A nanobody against a HicB family protein

Target, a HicB family protein from Adineta steineri (possibly a single domain of it): MSFLNNRDISKISLKDNKYHIPFIYNTDEDGYYYGCYRDRFFDIRGCVQGETPEELLKQCYESFTLCMEGQKQVPFNVNDLENVVIFDIIECKTEEEEDLASDMEKAGKGFEEIIEALNR

Starting nanobody, numbered sequentially along its chain: QVQLVESGGGLVQAGGSLRLSCAASGYTRSIFSMGWYRQAPGKERELVAGIYRPFGDTYYADSVKGRFTISRDNAKNTVYLQMNSLKPEDTAVYYCAAEPRGGNSPDYWGQGTQVTVSS

Predicted complex (target, then binder):
């Protein structure tokens, strides 16, 4: 309701009692992994990099935890995010795939729809 | 290495508009973000606007929200800053900057372009 309030906790959307955040990752020109997650409800993002996708995911949870610690209202137990938050992993092999996934997410397309488009 | 070349600066009256361009060349594939910083005489350099990959998210300093718009043309590796409703307080040297990885500061900088807004 408030013009100055971008978040209304009562409007948070869960799927199977989990909060879903899209995460897009790719490989840089040196073969190192990089990616970013984007949460439009809290209007935050985090970018991570590492030697393995598992390392990226661990860093996503660490990054999102820090962002939630800075929030006035936190609808999650920030010490237990892995049990309440799921990063919807969108693996990209090229810049073209990354741009497609990004454009689809920005247009409001869901995770399954994006994955289907990339798997063609 | 990445090279950044700014253009579009100049002298404009208050209330006017300018469009800055920043063309990136070299190894641009892994750039996470590009943006604009500005520095007025006697002041610290400040982030004005940024645009990130993936997702295309943007950031704006509070002092420019609603007046400035950042955009990116991926095919040209060029970032634009559309500056509307310019104020004398916007007078500064504007620098294009790029972050090639998920760091907390840019690694690549342009040489700067002067924007002067007269009363």
């Amino acid at each position: 309701m408030s013009f100055l309030n971008n978040r209304d906790i009562s409007k948070i959307s869960l799927k199977d009692n989990k909060y879903h955040i899209p995460f897009i990752y790719n490989t840089d020109e040196d073969g190192y992994y990089y990616g970013c997650y984007r949460d439009r409800f809290f209007d935050i993002r985090g970018c991570v990099q590492g030697e393995t996708p598992e390392e990226l995911l661990k860093q996503c949870y660490e990054s999102f935890t820090l962002c939630m610690e800075g929030q006035k209202q936190v609808p999650f137990n920030v010490n237990d995010l892995e049990n309440v938050v799921i990063f919807d992993i969108i693996e990209c092999k090229t810049e073209e795939e990354e741009d497609l996934a990004s454009d689809m997410e920005k247009a409001g397309k869901g995770f399954e729809e994006i994955i289907e488009a990339l798997n063609r | 290495q990445v090279q950044l070349v700014e253009s579009g600066g100049g002298l404009v009256q208050a209330g006017g508009s300018l469009r800055l361009s920043c063309a990136a060349s070299g190894y641009t594939r892994s750039i996470f973000s590009m943006g604009w910083y500005r520095q007025a005489p006697g002041k610290e350099r400040e982030l004005v606007a940024g645009i990130y990959r993936p997702f295309g998210d943007t950031y704006y300093a509070d002092s420019v929200k609603g007046r400035f718009t950042i955009s990116r043309d991926n095919a040209k590796n060029t970032v634009y800053l559309q500056m509307n409703s310019l104020k004398p307080e916007d007078t500064a040297v504007y620098y294009c900057a790029a972050e090639p990885r998920g760091g907390n500061s840019p690694d690549y900088w342009g040489q700067g372009t002067q924007v002067t807004v007269s009363s």

The site comprised target strands bearing Ile24, Tyr34, Cys36, Arg38 and Arg45, bordered by acidic loop and helix residues. The binder's CDR2 lay across the strands, with Arg53 reaching target Glu95 and Asp99. All structures and binding outcomes here came from computation, and none was measured.

The first candidate, S30R with F55M, was predicted to bind about as tightly as the start, which remained the best design so far. Binder Ser30 had only grazed the target, whereas Phe55 had rested against target Pro22, Ile24, Cys36, Tyr37, Arg38 and Glu105. The new side chains could not be placed reliably.

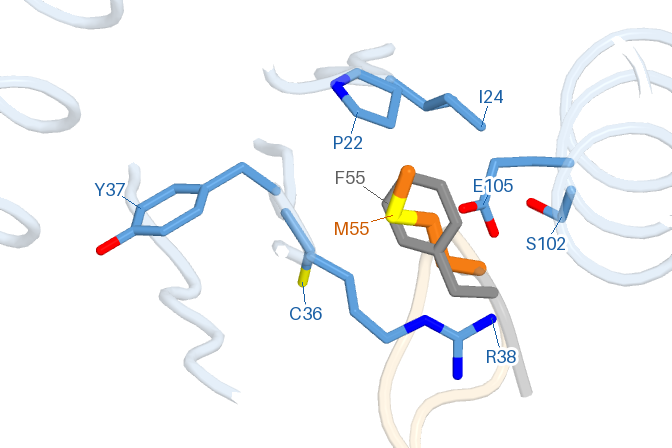
F55M near target Ile24, Cys36 and Tyr37, with the old side chain gray, the new one orange and target residues blue. Each close-up shows one of several predicted models, with close polar atoms joined by dashes; some don't hold up in repeat predictions, and the text doesn't count them.

Y27F with R101S was predicted to bind more weakly and was dropped. In CDR1, binder Tyr27 had brushed target Glu29, while Arg101 in CDR3 had formed a salt bridge to target Asp30. Serine cannot supply that charge, but an uncertain pose left the cause open.

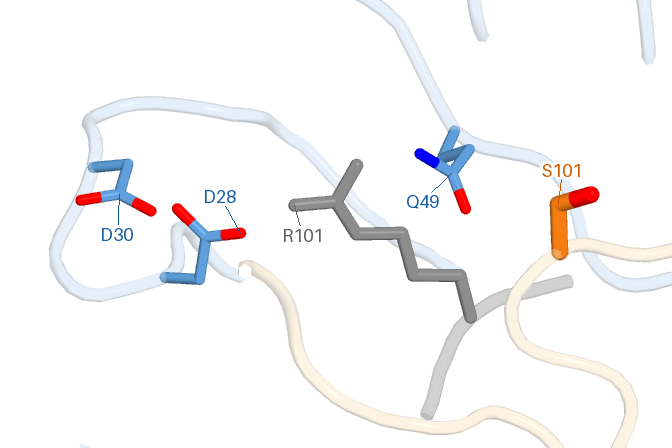
R101S near target Asp28, Asp30 and Gln49.

P54T with G102R gave tighter predicted binding and became the best design so far. Binder Thr54 kept proline's packing against target Ile24 and Cys36 and added a hydrogen bond to Glu98. Where glycine had made little contact, binder Arg102 paired with target Asp28 and lay against Tyr32. Both swaps offered polar partners to the acidic border, so either could have helped.

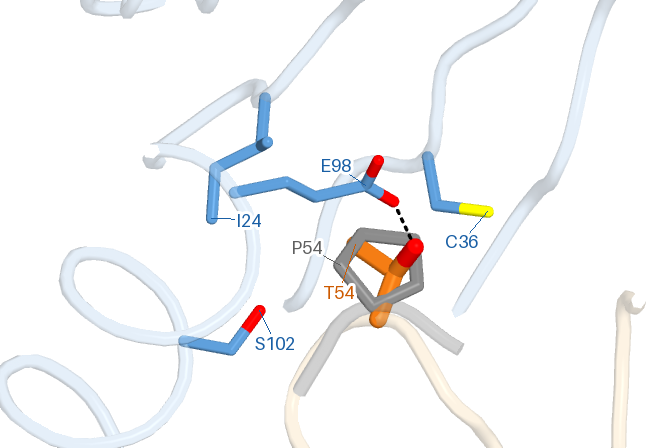
P54T beside target Ile24, Cys36 and Glu98.

Combining F55M with G103K weakened predicted binding, and neither swap was kept. Binder Phe55 had packed broadly across the strands, while Gly103 had no lasting contact. Losing the ring may have mattered, though the candidate could not be positioned with confidence.

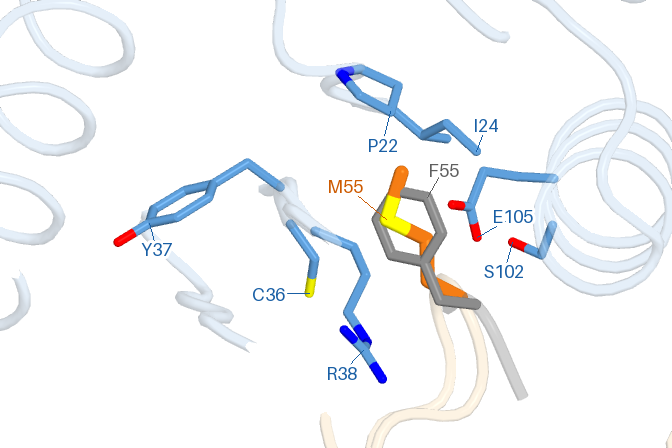
F55M near target Pro22, Ile24 and Arg38.

R101A with G103K was predicted to bind more tightly, and both swaps were carried forward. Binder Ala101 still packed against target Tyr34 but gave up the salt bridge that arginine had by then formed with Glu98. Binder Lys103 only skimmed target Tyr32 and Gln49. Meanwhile, binder Phe32 gained contact with target Tyr34 and Cys36, suggesting that a smaller residue at 101 let the loops settle differently.

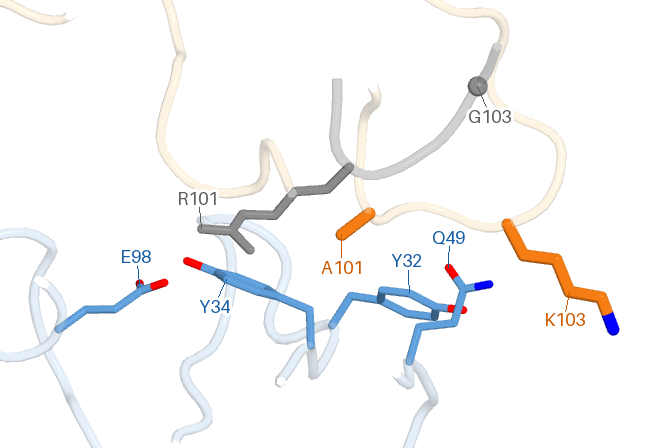
R101A and G103K near target Tyr32, Tyr34, Gln49 and Glu98.

Predicted binding was far weaker for D57Y with A101R, which was set aside. The swaps removed binder Asp57, a salt-bridge partner of target Arg38 and Arg45, and put a long side chain back where Ala101 had met target Tyr34. No dependable pose emerged to show which mattered.

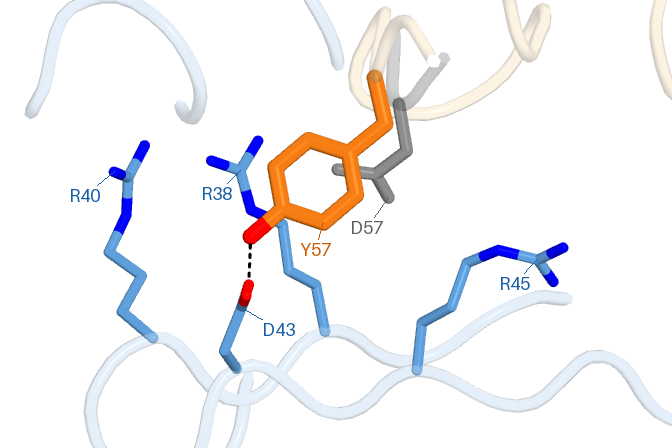
D57Y near target Arg38 and Arg45.

F55M with D57L was predicted to bind more tightly and became the best design so far. Binder Met55 lost the ring's contact with target Pro22 and Arg38 but retained Ile24, Cys36, Tyr37, Glu105 and a backbone hydrogen bond to Ser102. Binder Leu57 traded salt bridges for packing against target Cys36, Cys47, Arg38 and Arg45. Arginine has a hydrocarbon stem, so this patch could plausibly suit a nonpolar partner. The earlier F55M candidates had brought no gain, which pointed to leucine or to the pairing.

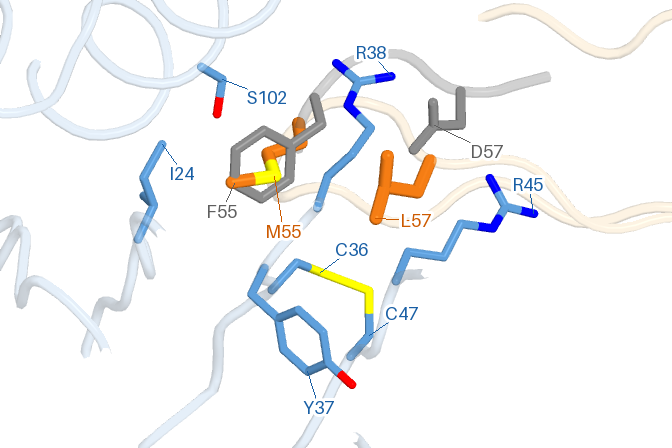
F55M and D57L among target Ile24, Cys36, Arg38, Arg45 and Cys47.

Reverting three positions with M55F, A101R and K103G made predicted binding far weaker, so the swaps were discarded. Binder Phe55 regained target Arg38, Arg101 formed a salt bridge to target Asp28, and Gly103 made a backbone hydrogen bond to target Gln49. However, the backbone bond from binder Ala101 to that glutamine disappeared, as did contacts of binder Phe32 with target Val48 and binder Arg53 with target Glu98. These losses may have outweighed the gains.

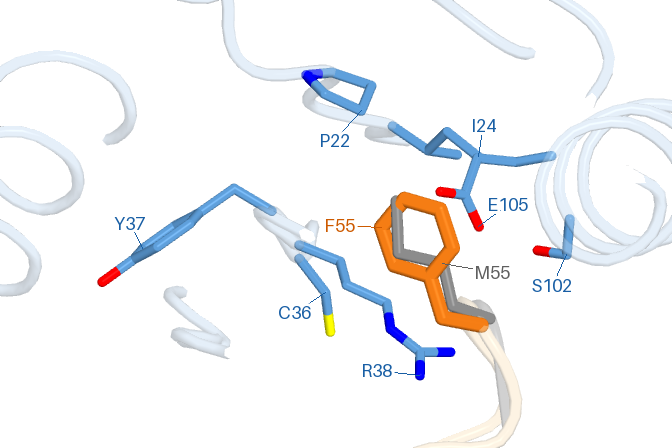
M55F near target Ile24, Cys36 and Arg38.

The candidate with L57F, A101R and R102G was predicted to bind far more weakly and was not kept. Binder Phe57 preserved leucine's contacts and added target Tyr37. Binder Arg101 hydrogen-bonded to target Tyr34 and took over Tyr32 from position 102, but lost alanine's contacts with Asp28 and Gln49, the latter now bonded by binder Gly102. This CDR3 rearrangement was a possible cause, though the new ring could not be excluded.

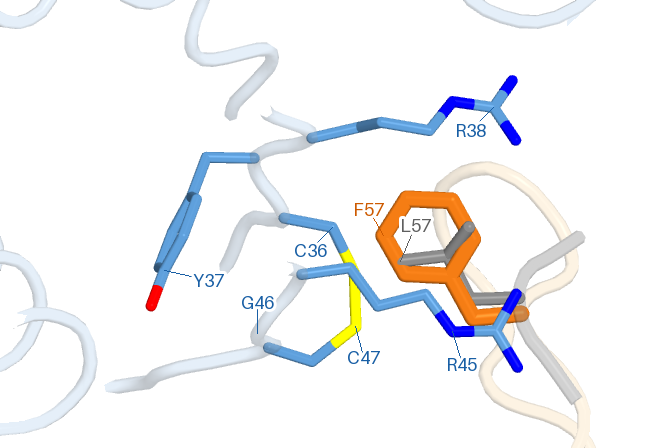
L57F beside target Cys36, Tyr37, Arg45 and Cys47.

Y27E, Y52D and Y59F together gave far weaker predicted binding and were dropped. Binder Tyr27 had packed on target Glu29, Tyr52 had covered target Cys36 and Cys47, and Tyr59 had grazed target Arg45. The pose was unreliable, but acids beside a glutamate and over a nonpolar patch may both have been unfavorable.

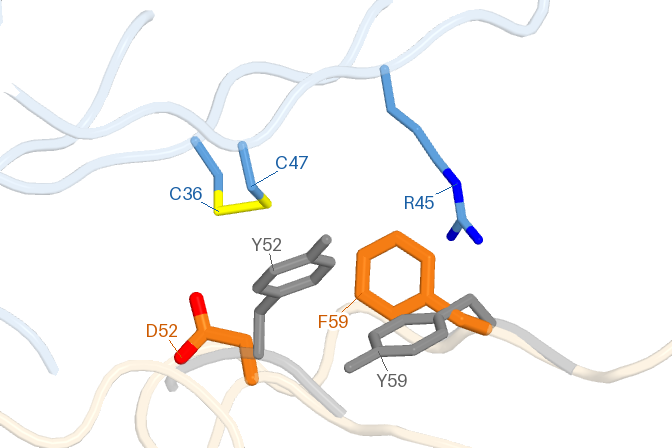
Y52D and Y59F, overlaid on the earlier design's pose, near target Cys36, Arg45 and Cys47.

Y27W, T28I and D107I were together predicted to bind more tightly, yielding the best design so far. Binder Trp27 lost tyrosine's contact with target Glu29, Ile28 merely brushed that residue, and position 107 stayed clear of the target. Binder Ser30 exchanged packing on target Asp28 for a hydrogen bond to Tyr34. The swapped residues' own contacts did not explain the gain.

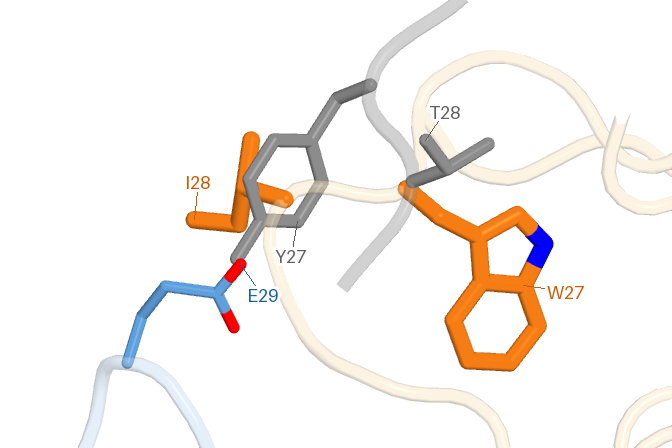
Y27W and T28I near target Glu29.

For F32L with E99D, predicted binding was far weaker, and the pair was discarded. Binder Phe32 had spanned target Tyr34, Cys47, Val48 and Gln49, whereas leucine reached only Tyr34. Binder Asp99 lost glutamate's faint contact with target Gln49. New salt bridges formed in CDR3, but backbone bonds from binder Thr58 to target Arg45 and binder Pro100 to target Gln49 vanished. The broad ring may have helped seat the neighboring loops.

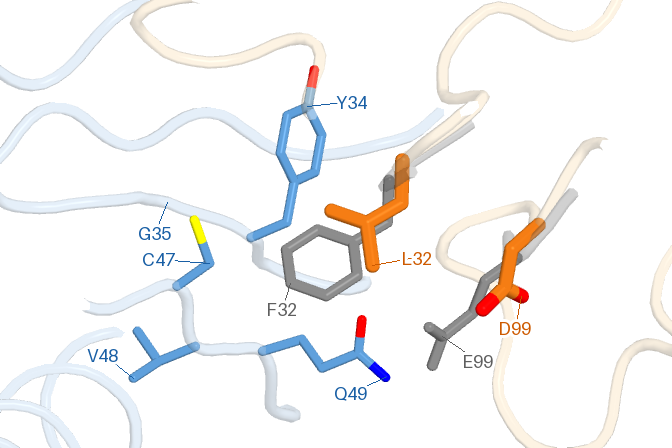
F32L and E99D near target Tyr34, Cys47, Val48 and Gln49.

R29N with F32G was predicted to bind far more weakly and was not retained. These CDR1 swaps removed both the charge that paired with target Asp30 and the ring that lay over the strands. The outcome fitted a need for binder Phe32, although the pose was uncertain and neither swap was tested alone.

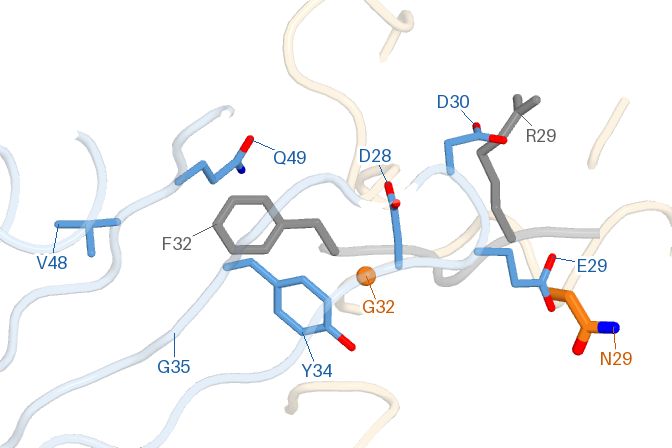
R29N and F32G near target Asp30, Tyr34, Val48 and Gln49.

S30V, L57V and R102W gave far weaker predicted binding and were set aside. Binder Ser30 had hydrogen-bonded to target Tyr34 and Glu95, which valine's side chain cannot do. Valine also has less reach than binder Leu57, and tryptophan lacks the charge and flexibility of binder Arg102, which had bonded to target Tyr32. Without a trustworthy pose, each remained a possible cause.

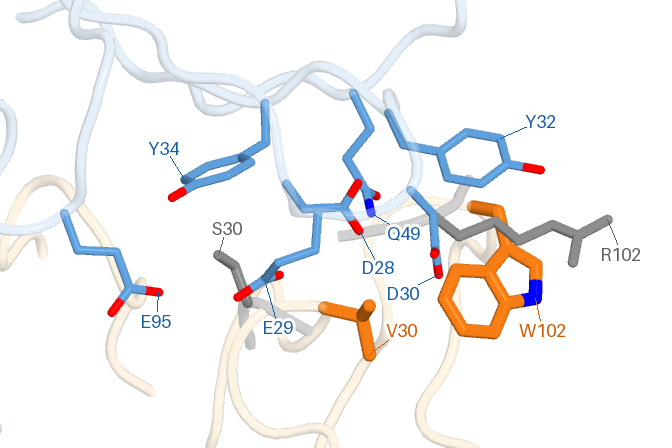
S30V and R102W, overlaid on the earlier design's pose, near target Tyr32, Tyr34 and Glu95.

The candidate carrying T54G and A101R was predicted to bind far more weakly and was dropped. Glycine removed the side chain that had packed on target Ile24, Gly35 and Cys36 and bonded to Glu98. The pose was uncertain, but every return to binder Arg101 had accompanied a large predicted loss, always alongside other swaps.

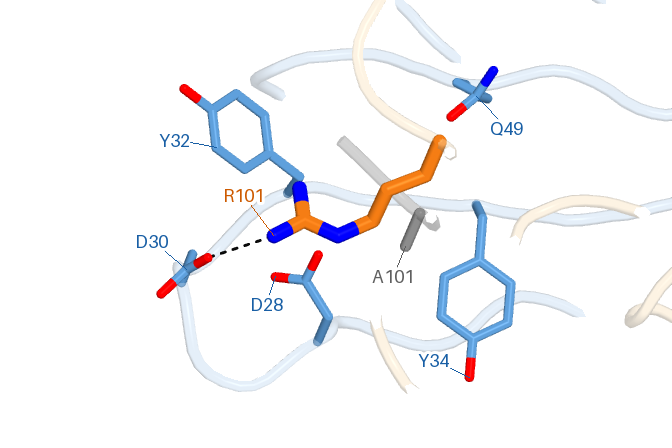
A101R near target Asp28, Tyr34 and Gln49.

L57Y with T58S was predicted to bind more weakly and was not kept. Binder Tyr57 touched the same target residues as leucine, but Ser58 lost threonine's backbone hydrogen bond to target Arg45, and binder Tyr52 left target Cys36. A bulkier ring or the loss of threonine's branching may have shifted CDR2.

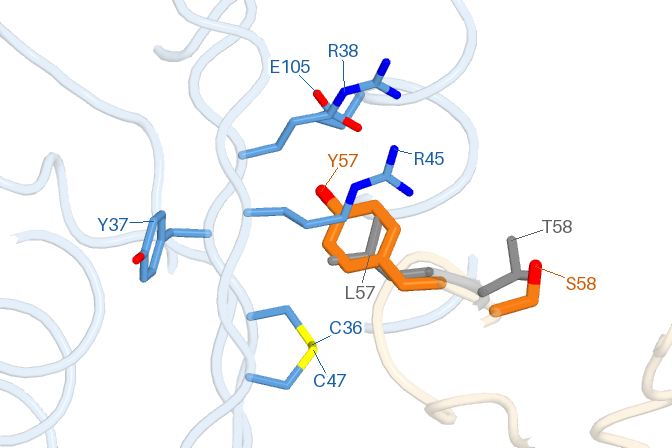
L57Y and T58S near target Cys36, Arg38, Arg45 and Cys47.

The best design overall carried Y27W, T28I, P54T, F55M, D57L, R101A, G102R, G103K and D107I. It had a confidently modelled interface and was predicted to bind far more tightly than the start.

Final sequence: QVQLVESGGGLVQAGGSLRLSCAASGWIRSIFSMGWYRQAPGKERELVAGIYRTMGLTYYADSVKGRFTISRDNAKNTVYLQMNSLKPEDTAVYYCAAEPARKNSPIYWGQGTQVTVSS

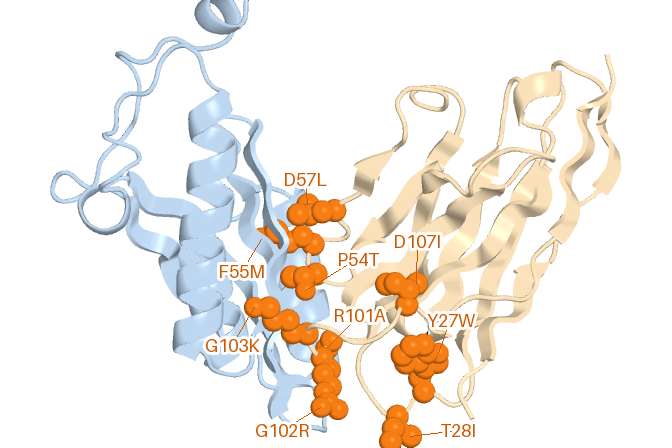
The whole final complex, with the target pale blue, the binder pale orange and side chains differing from the start as orange spheres.

The predictions favored close packing across the target's strands, provided by aromatic binder residues at 32 and 52, methionine at 55 and leucine at 57. Around the border they favored polar partners: binder Arg29 for target Asp30, Ser30 for target Tyr34 and Glu95, Arg53 and Thr54 for the acidic helix around target Glu98, Arg102 for target Tyr32, and Lys103 for target Glu55. Backbone bonds from binder Thr58 to target Arg45, and from binder Pro100 and a small Ala101 to target Gln49, completed the interface.

Because swaps always came in groups, these preferences remained inferences. The predictions argued against shrinking binder Phe32 or Thr54, placing an acid at 52, putting a ring at 57, or restoring arginine at 101, even where it offered a salt bridge.